# Substitutions in a minibinder against a PhyR sigma4 domain protein

The target is a PhyR sigma4 domain-containing protein from Hyphomonas sp.

Target sequence: MWVDLVSENVQRLRAYAGMALGSQERGDAAVHAALAKILTLHVSQTPDRLLLFGLVDREIVRASRKQVPFFPKASPLGALTPLERRAVLLRVTHGFTEEEAGEILSLPAKDVKTVLDAAGLKNARLARQLRPPRPARRRGSSGE

Starting binder: SFFEEIKEGFKKSFGWLLRDFKKAYKKYDPDSPEAKFYKRLIKVFEKNKDDDSEEIDKLEKLLE

A model of the two together, with the target as the first chain:
Amino acid sequence: MWVDLVSENVQRLRAYAGMALGSQERGDAAVHAALAKILTLHVSQTPDRLLLFGLVDREIVRASRKQVPFFPKASPLGALTPLERRAVLLRVTHGFTEEEAGEILSLPAKDVKTVLDAAGLKNARLARQLRPPRPARRRGSSGE
Amino acid sequence: SFFEEIKEGFKKSFGWLLRDFKKAYKKYDPDSPEAKFYKRLIKVFEKNKDDDSEEIDKLEKLLE
């Protein structure tokens, strides 16, 4: 049931939207708009957490186009672009994988990684959190 | 500070969001799916009055 999934996640949705817009009032308006759109979804649509966050993200983008969020440059997220902020929040604060964040943002996982790398160049604490534990991506390391 | 403003807003706006759910509920037919959806949200919010968010605290701690 959509209502159960929303009930389990609404505070996380509110935190995401408020931090992404730099205003909890604006964030909560975006959350409510997304929830209202759930009511227009086809009844056969399976409740899905990534779809739910995606609906909220689209309302965040819509709100941002109407009024650019204000982040003082000295604020913790102030140097980041709007997309960098959203990707950082989803990956670092909400614990989504790059693939899951990509579904929410409507981006390929590789583009999410590019955005997060750019954010890490702007903030060393974020870079530390985004660093993979080990660089073990090479298949050819079977050599002895 | 950014985090102080967000945390304060998270607590304050909770009441405004709940009020908005109640206003939306009243605009729908009580038997409609929309009214039932908002009625359930209102119940969840009134039962859980915890204003804090782990996600806000987590980001603050990471960036401090």

All structures here are predictions, and the binding outcomes were computed from them rather than measured.

## Helices 1 and 2 and the target's N-terminal region

The first variant combined S13→K and R40→Y. Binder S13 had hydrogen-bonded to target D28 and touched Q24, while R40 lay against target V3 and formed a salt bridge with D4. The result was a poorer predicted binder. K13 reached target E25 instead, and Y40 kept only V3. Either lost polar link could have mattered.

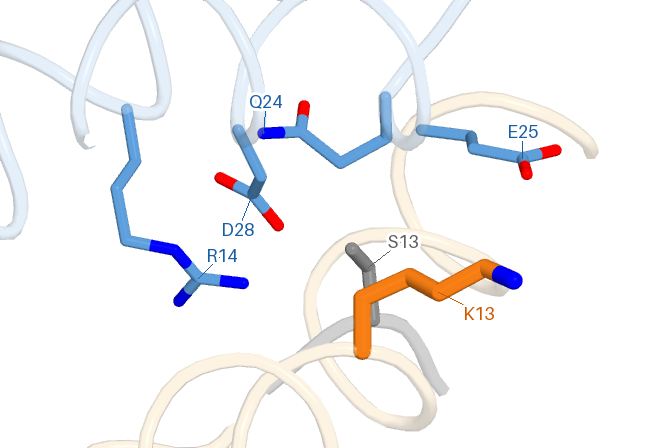
S13→K near target Q24, E25 and D28, with the old side chain gray, the new one orange and target residues blue. In every panel, a dashed line is a polar contact in that particular model; only those that persist from model to model count as bonds in the text.

F10→L changed a helix 1 ring nestled among target Q11, R14, A15 and Q24. By the model, this variant was far less likely to bind. Leucine kept R14 and Q24 but lost Q11 and A15, and binder helix 3 lost contacts with target V92 and T93. The larger ring probably helped seat the whole binder.

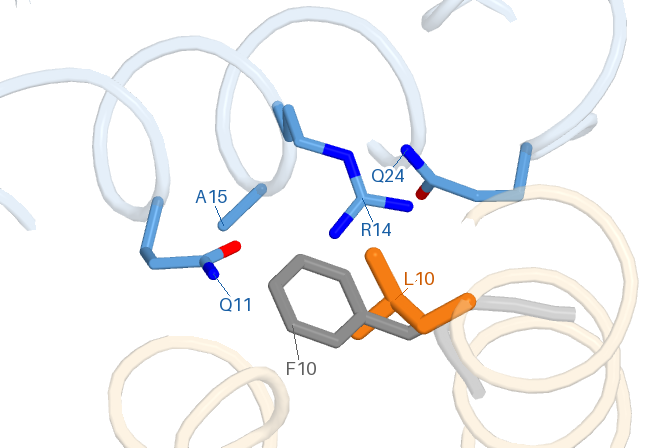
F10→L among target Q11, R14, A15 and Q24.

F14→L, L41→F and D50→E came together. Binder F14 had touched target R14, L41 sat against target V6 and L35, and loop residue D50 had no lasting partner. The set was predicted to diminish binding. L14 still met R14, F41 added target V3 and E50 stayed free, so the contacts offered no clear explanation.

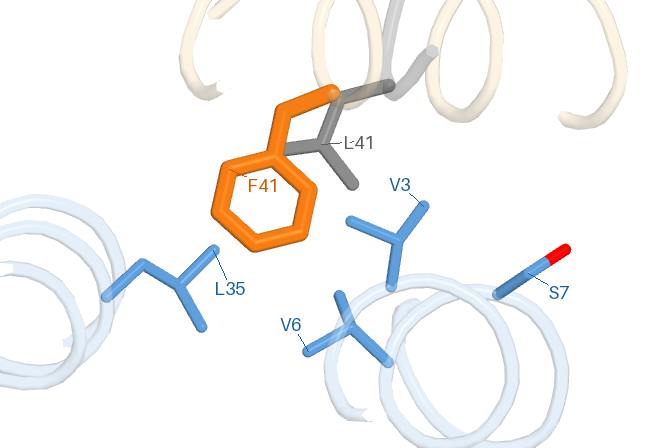
L41→F beside target V3, V6 and L35.

Next were F3→L, F10→M and L59→H. Binder F3 had rested on target P76, F10 filled its site by target R14, and helix 3's L59 met target M19 and L77. This was a much poorer predicted binder. L3 left P76, M10 lost Q11, and H59 gave up L77 while hydrogen-bonding to target T93 and H94. The new bonds apparently could not replace the lost packing.

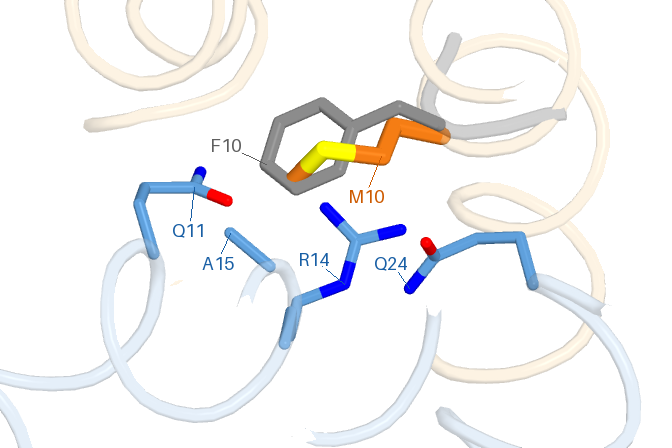
F10→M among target Q11, R14, A15 and Q24.

In G9→D, D20→N and L41→M, the first two binder positions had only grazed target Q24 and H32, while L41 met V6 and L35. Predicted binding was essentially unchanged, and the starting sequence remained the working design. D9 and N20 stayed peripheral, and M41 touched target V3 and V6, suggesting that a similarly sized hydrophobe could serve there.

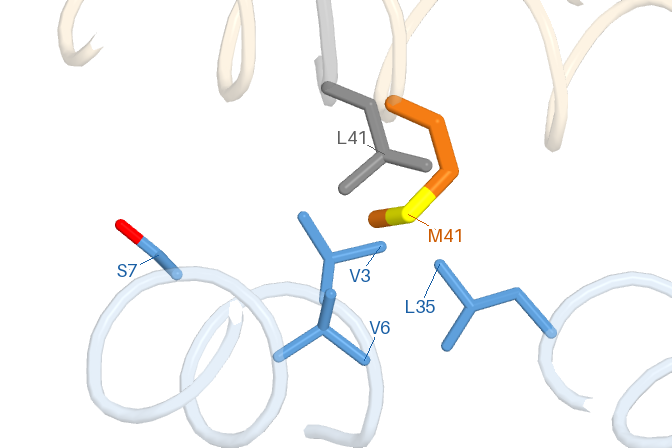
L41→M beside target V3, V6 and L35.

L41→A shortened that same side chain facing target V6 and L35. The model rated it less likely to bind. Alanine only brushed target V3, and binder F37 also lost target L35. A methyl group probably left this hydrophobic patch underfilled.

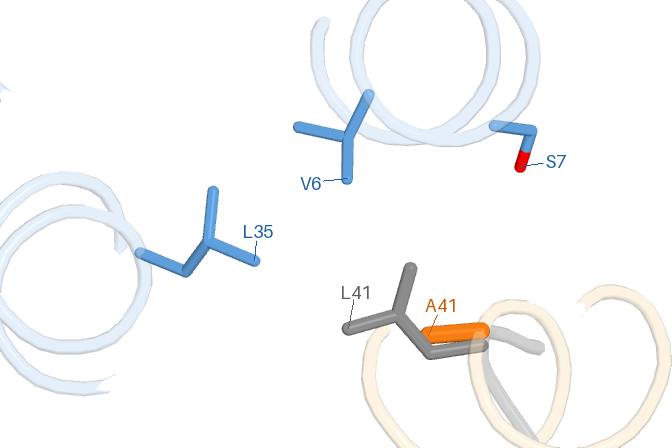
L41→A near target V6, S7 and L35.

G9→L, F10→L and V44→Q altered the binder glycine near target Q24, the ring by target R14 and a helix 2 valine against target S7. Together they were predicted to diminish binding sharply. The complex could not be modelled reliably, so no contacts could be read. F10→L had been costly alone and may have sufficed.

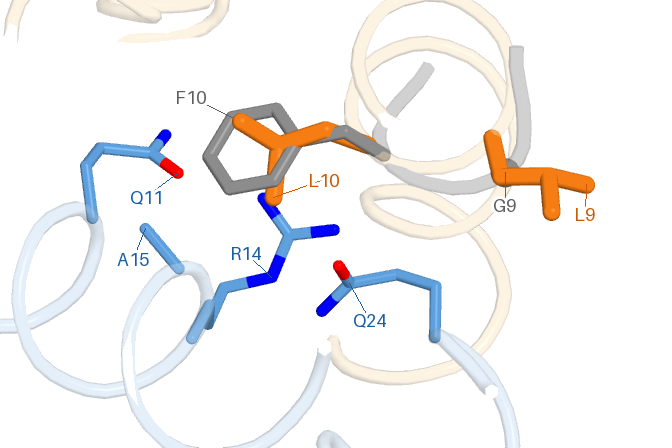
F10→L and G9→L near target Q11, R14, A15 and Q24.

## Around target H32

F21→K replaced a ring at the far end of helix 1 that leaned on target H32. It gave a far poorer predicted binder. Lysine still touched H32, but binder S13 and Y38 lost their hydrogen bonds to target D28 and H32, and F37 left target L35. The ring may have braced its neighbors in a way a flexible, charged chain could not.

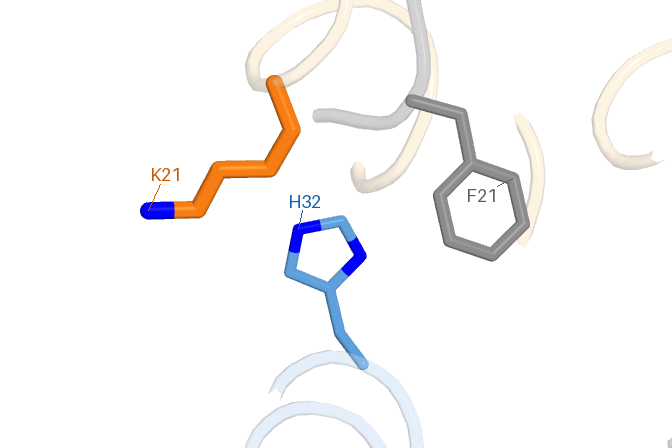
F21→K at target H32, with the old binder laid onto the new pose.

Y38→Q was paired with L62→H. Binder Y38 had hydrogen-bonded to target H32 and covered H32 and L39, while L62 met target V92 and Q129. The pair was much less likely to bind, by the model. Q38 hardly reached L39 and lost H32, whereas H62 kept its partners and added a hydrogen bond to Q129. That pointed toward position 38, without proving it.

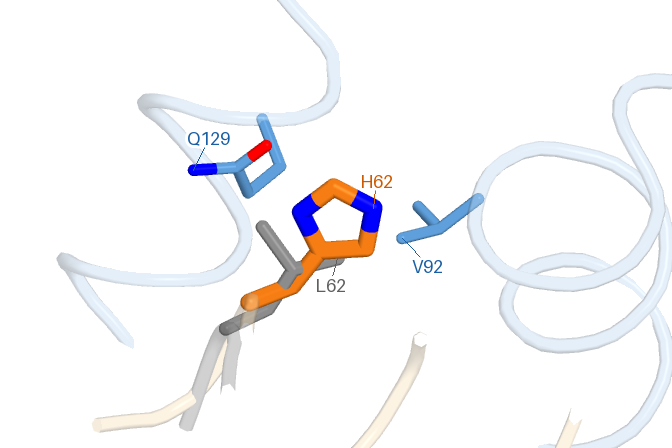
L62→H beside target V92 and Q129.

Y38→F removed the hydroxyl from that tyrosine at target H32, alongside I56→L, a binder position facing target A15 and M19. A large drop in binding was predicted. F38 left H32 and L39 for target A36, while L56 kept the isoleucine's partners. The hydroxyl may have helped position the ring, though the substitutions were not separated.

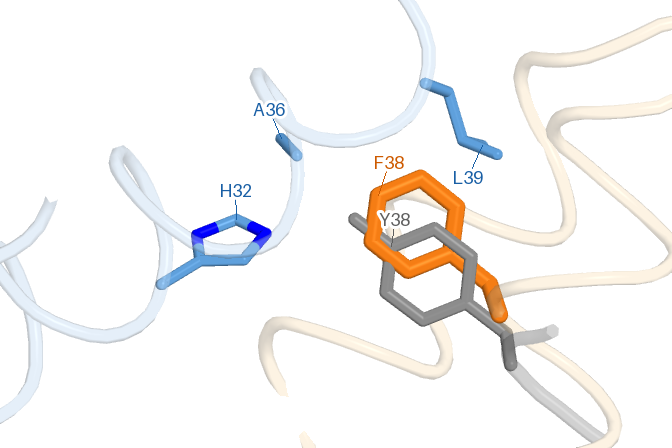
Y38→F near target H32, A36 and L39.

## Helix 3 and the edges of the interface

L62→I changed the branching of the binder residue against target V92 and Q129. It was a better predicted binder and became the working design. Isoleucine touched only Q129 in this structure, so the contacts did not explain the gain.

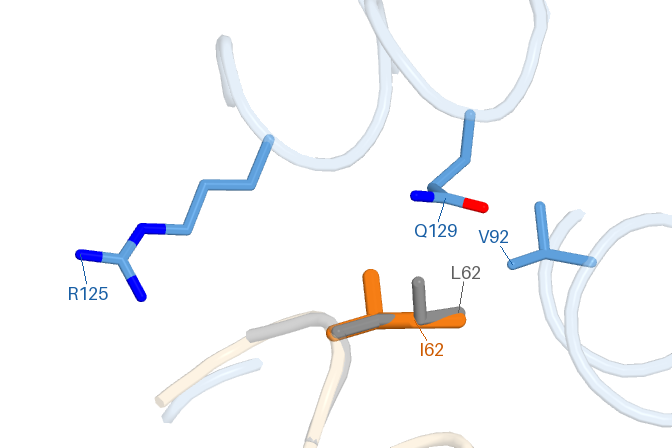
L62→I near target V92, R125 and Q129.

G15→D and R40→K involved a binder glycine with no regular partner and the arginine at target V3 and D4. The model found binding about equally likely, and neither was kept. D15 stayed clear of the target, and K40 preserved both the V3 contact and the salt bridge, as expected of another long, positive side chain.

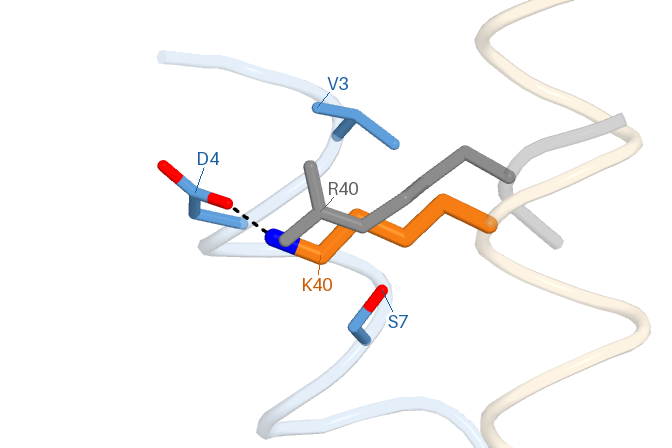
R40→K beside target V3 and D4.

F2→D changed the binder's N-terminal ring, which lay across target loop residues F71, P76 and L77. This was predicted to diminish binding. Aspartate only skimmed target P72 and S75, and binder F3 and I6 lost target P76 and G22. A carboxylate was probably a poor match for this nonpolar surface.

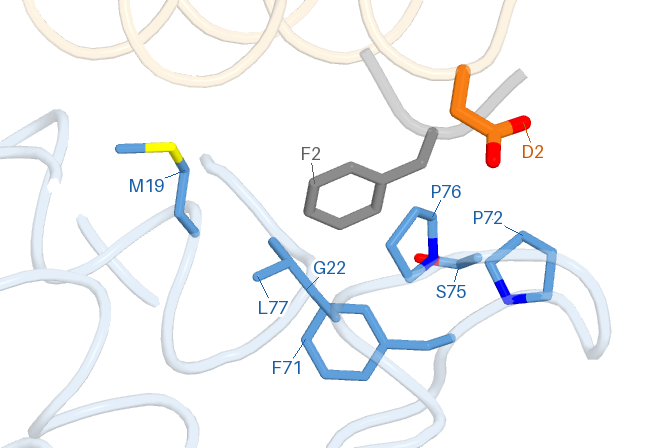
F2→D near target F71, P72, S75, P76 and L77.

F37→W, R40→M and E55→D were introduced together. Binder F37 had touched target V3, L35 and L39, and R40 met V3 and D4. E55 formed a salt bridge with target R12 and touched T93 and H94. By the model, the variant was more likely to bind, and all three joined the working design. W37 spread over target W2, V3, I38 and L39 and hydrogen-bonded to the L35 backbone. M40 kept only V3, and D55 kept R12 and H94. The broader indole, with its NH donor, was a plausible but unisolated cause.

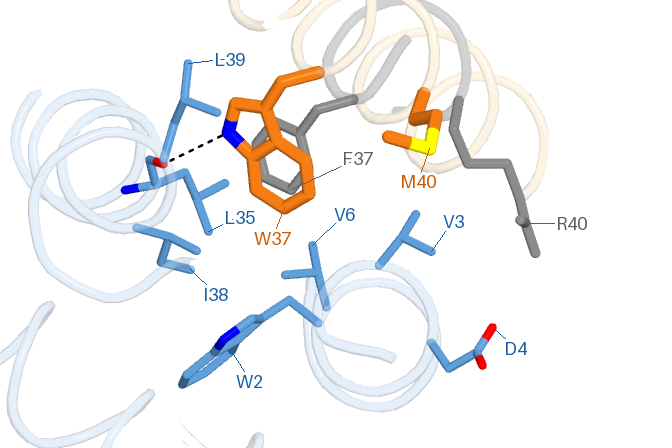
F37→W and R40→M near target W2, V3, D4, L35, I38 and L39.

D20→K reversed the charge of a binder residue at the fringe of target H32. Predicted binding stayed about level, and it was not kept. K20 settled against H32 as binder Y38 lost contact with it, perhaps an even trade. The Y38 hydrogen bond was therefore not always needed.

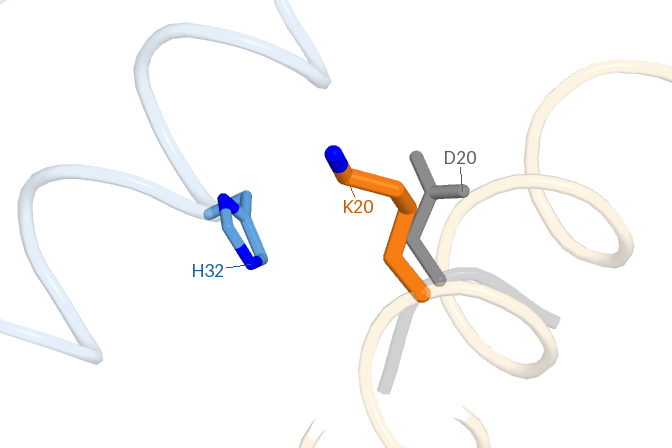
D20→K beside target H32.

F10→M, Y38→F and L59→F changed binder residues facing target R14, H32 and the M19/L77/T93 patch, respectively. The combination was a poorer predicted binder. M10 lost target Q11 and A15, and F38 again moved to A36. F59 left M19 but added target V88, L89 and V92. Any benefit from that ring may have been masked by the other losses.

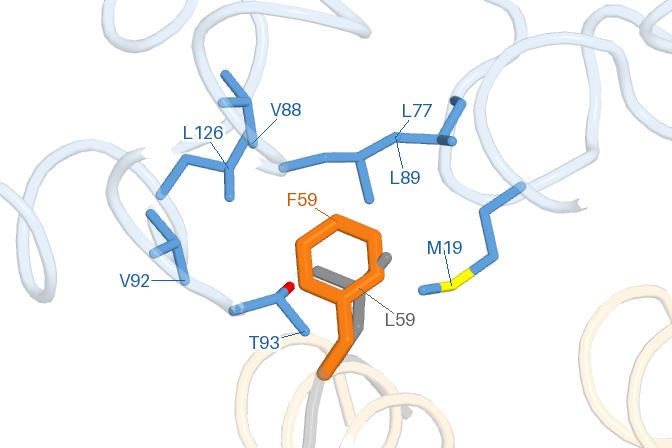
L59→F among target M19, L77, V88, L89, V92 and T93.

## Around target G22 and Q11

I6→Q and F14→G replaced binder residues touching the target's G22/S23 loop and R14, respectively. They were predicted to boost binding and entered the working design. Q6 hydrogen-bonded to the G22 backbone. G14 made little contact, but binder F45 now reached target R14, and N48 met target Q11. An amide may have suited the exposed loop backbone, or removing the ring may have let helix 2 settle differently.

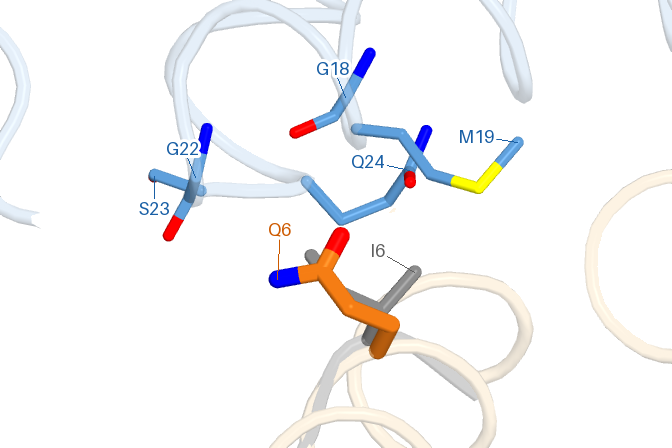
I6→Q near target G22, S23 and Q24.

G9→D returned, this time with N48→T. Binder G9 lay just within reach of target Q24, and N48 touched target Q11 and made a backbone hydrogen bond with it. The variant was a comparable predicted binder and was set aside. D9 remained marginal, and T48 kept both interactions, probably because they did not require asparagine's side-chain amide.

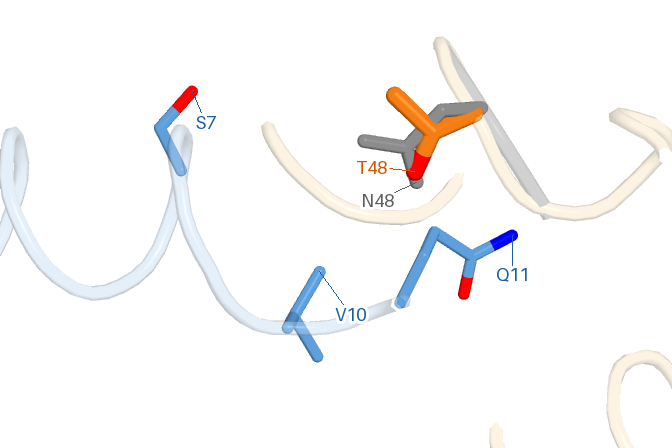
N48→T near target S7, V10 and Q11.

M40→K was also tried with N48→T, changing binder residues against target V3 and Q11. No real change in binding was predicted, and the working design stood. Both contacts survived, and K40 formed no salt bridge with target D4. Its aliphatic stem seemed to do methionine's job.

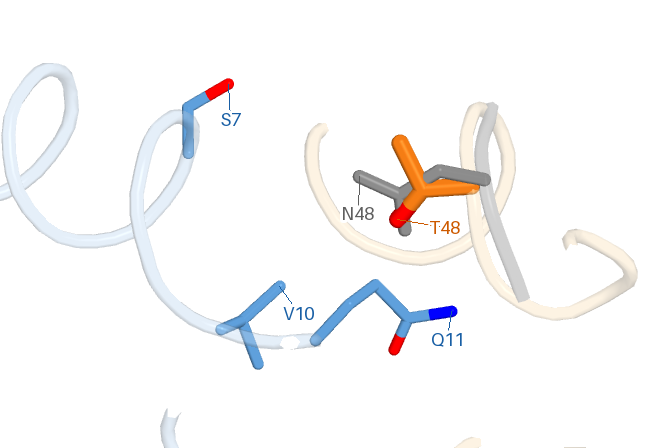
N48→T, from the variant with M40→K, near target S7, V10 and Q11.

## What this target wants

The best design carried I6→Q, F14→G, F37→W, R40→M, E55→D and L62→I. It was a far better predicted binder than the start, with a confidently modelled interface.

Best design: SFFEEQKEGFKKSGGWLLRDFKKAYKKYDPDSPEAKWYKMLIKVFEKNKDDDSEDIDKLEKILE

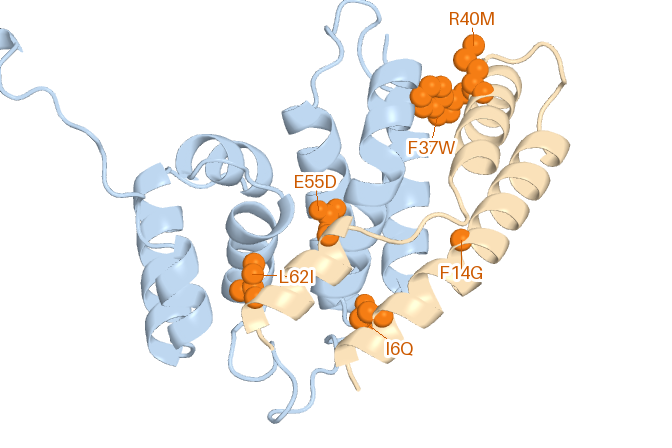
The whole final complex, with the target pale blue, the binder pale orange and side chains that differ from the start as orange spheres.

The predictions favored binder phenylalanines at 2 for the target's F71/P76/L77 loop, at 10 for the site around target R14 and A15, and at 21 for target H32. Position 41 needed a medium-sized hydrophobe for the target's V3/V6/L35 patch. Tyrosine at 38 and leucine at 59 looked best retained, though they were only replaced in combinations. Isoleucine was preferred to leucine at 62.

With less certainty about individual credit, the models favored binder W37 against target W2, I38 and L39, Q6 at the target G22 backbone together with G14, and an acidic residue at 55 opposite target R12. Binder positions 9, 15, 20, 40 and 48 tolerated some variation, and the salt bridge to target D4 appeared dispensable.

The predictions argued against shrinking binder F10 or L41, putting a charge in place of F2 or F21, and giving up established nonpolar packing for new hydrogen bonds.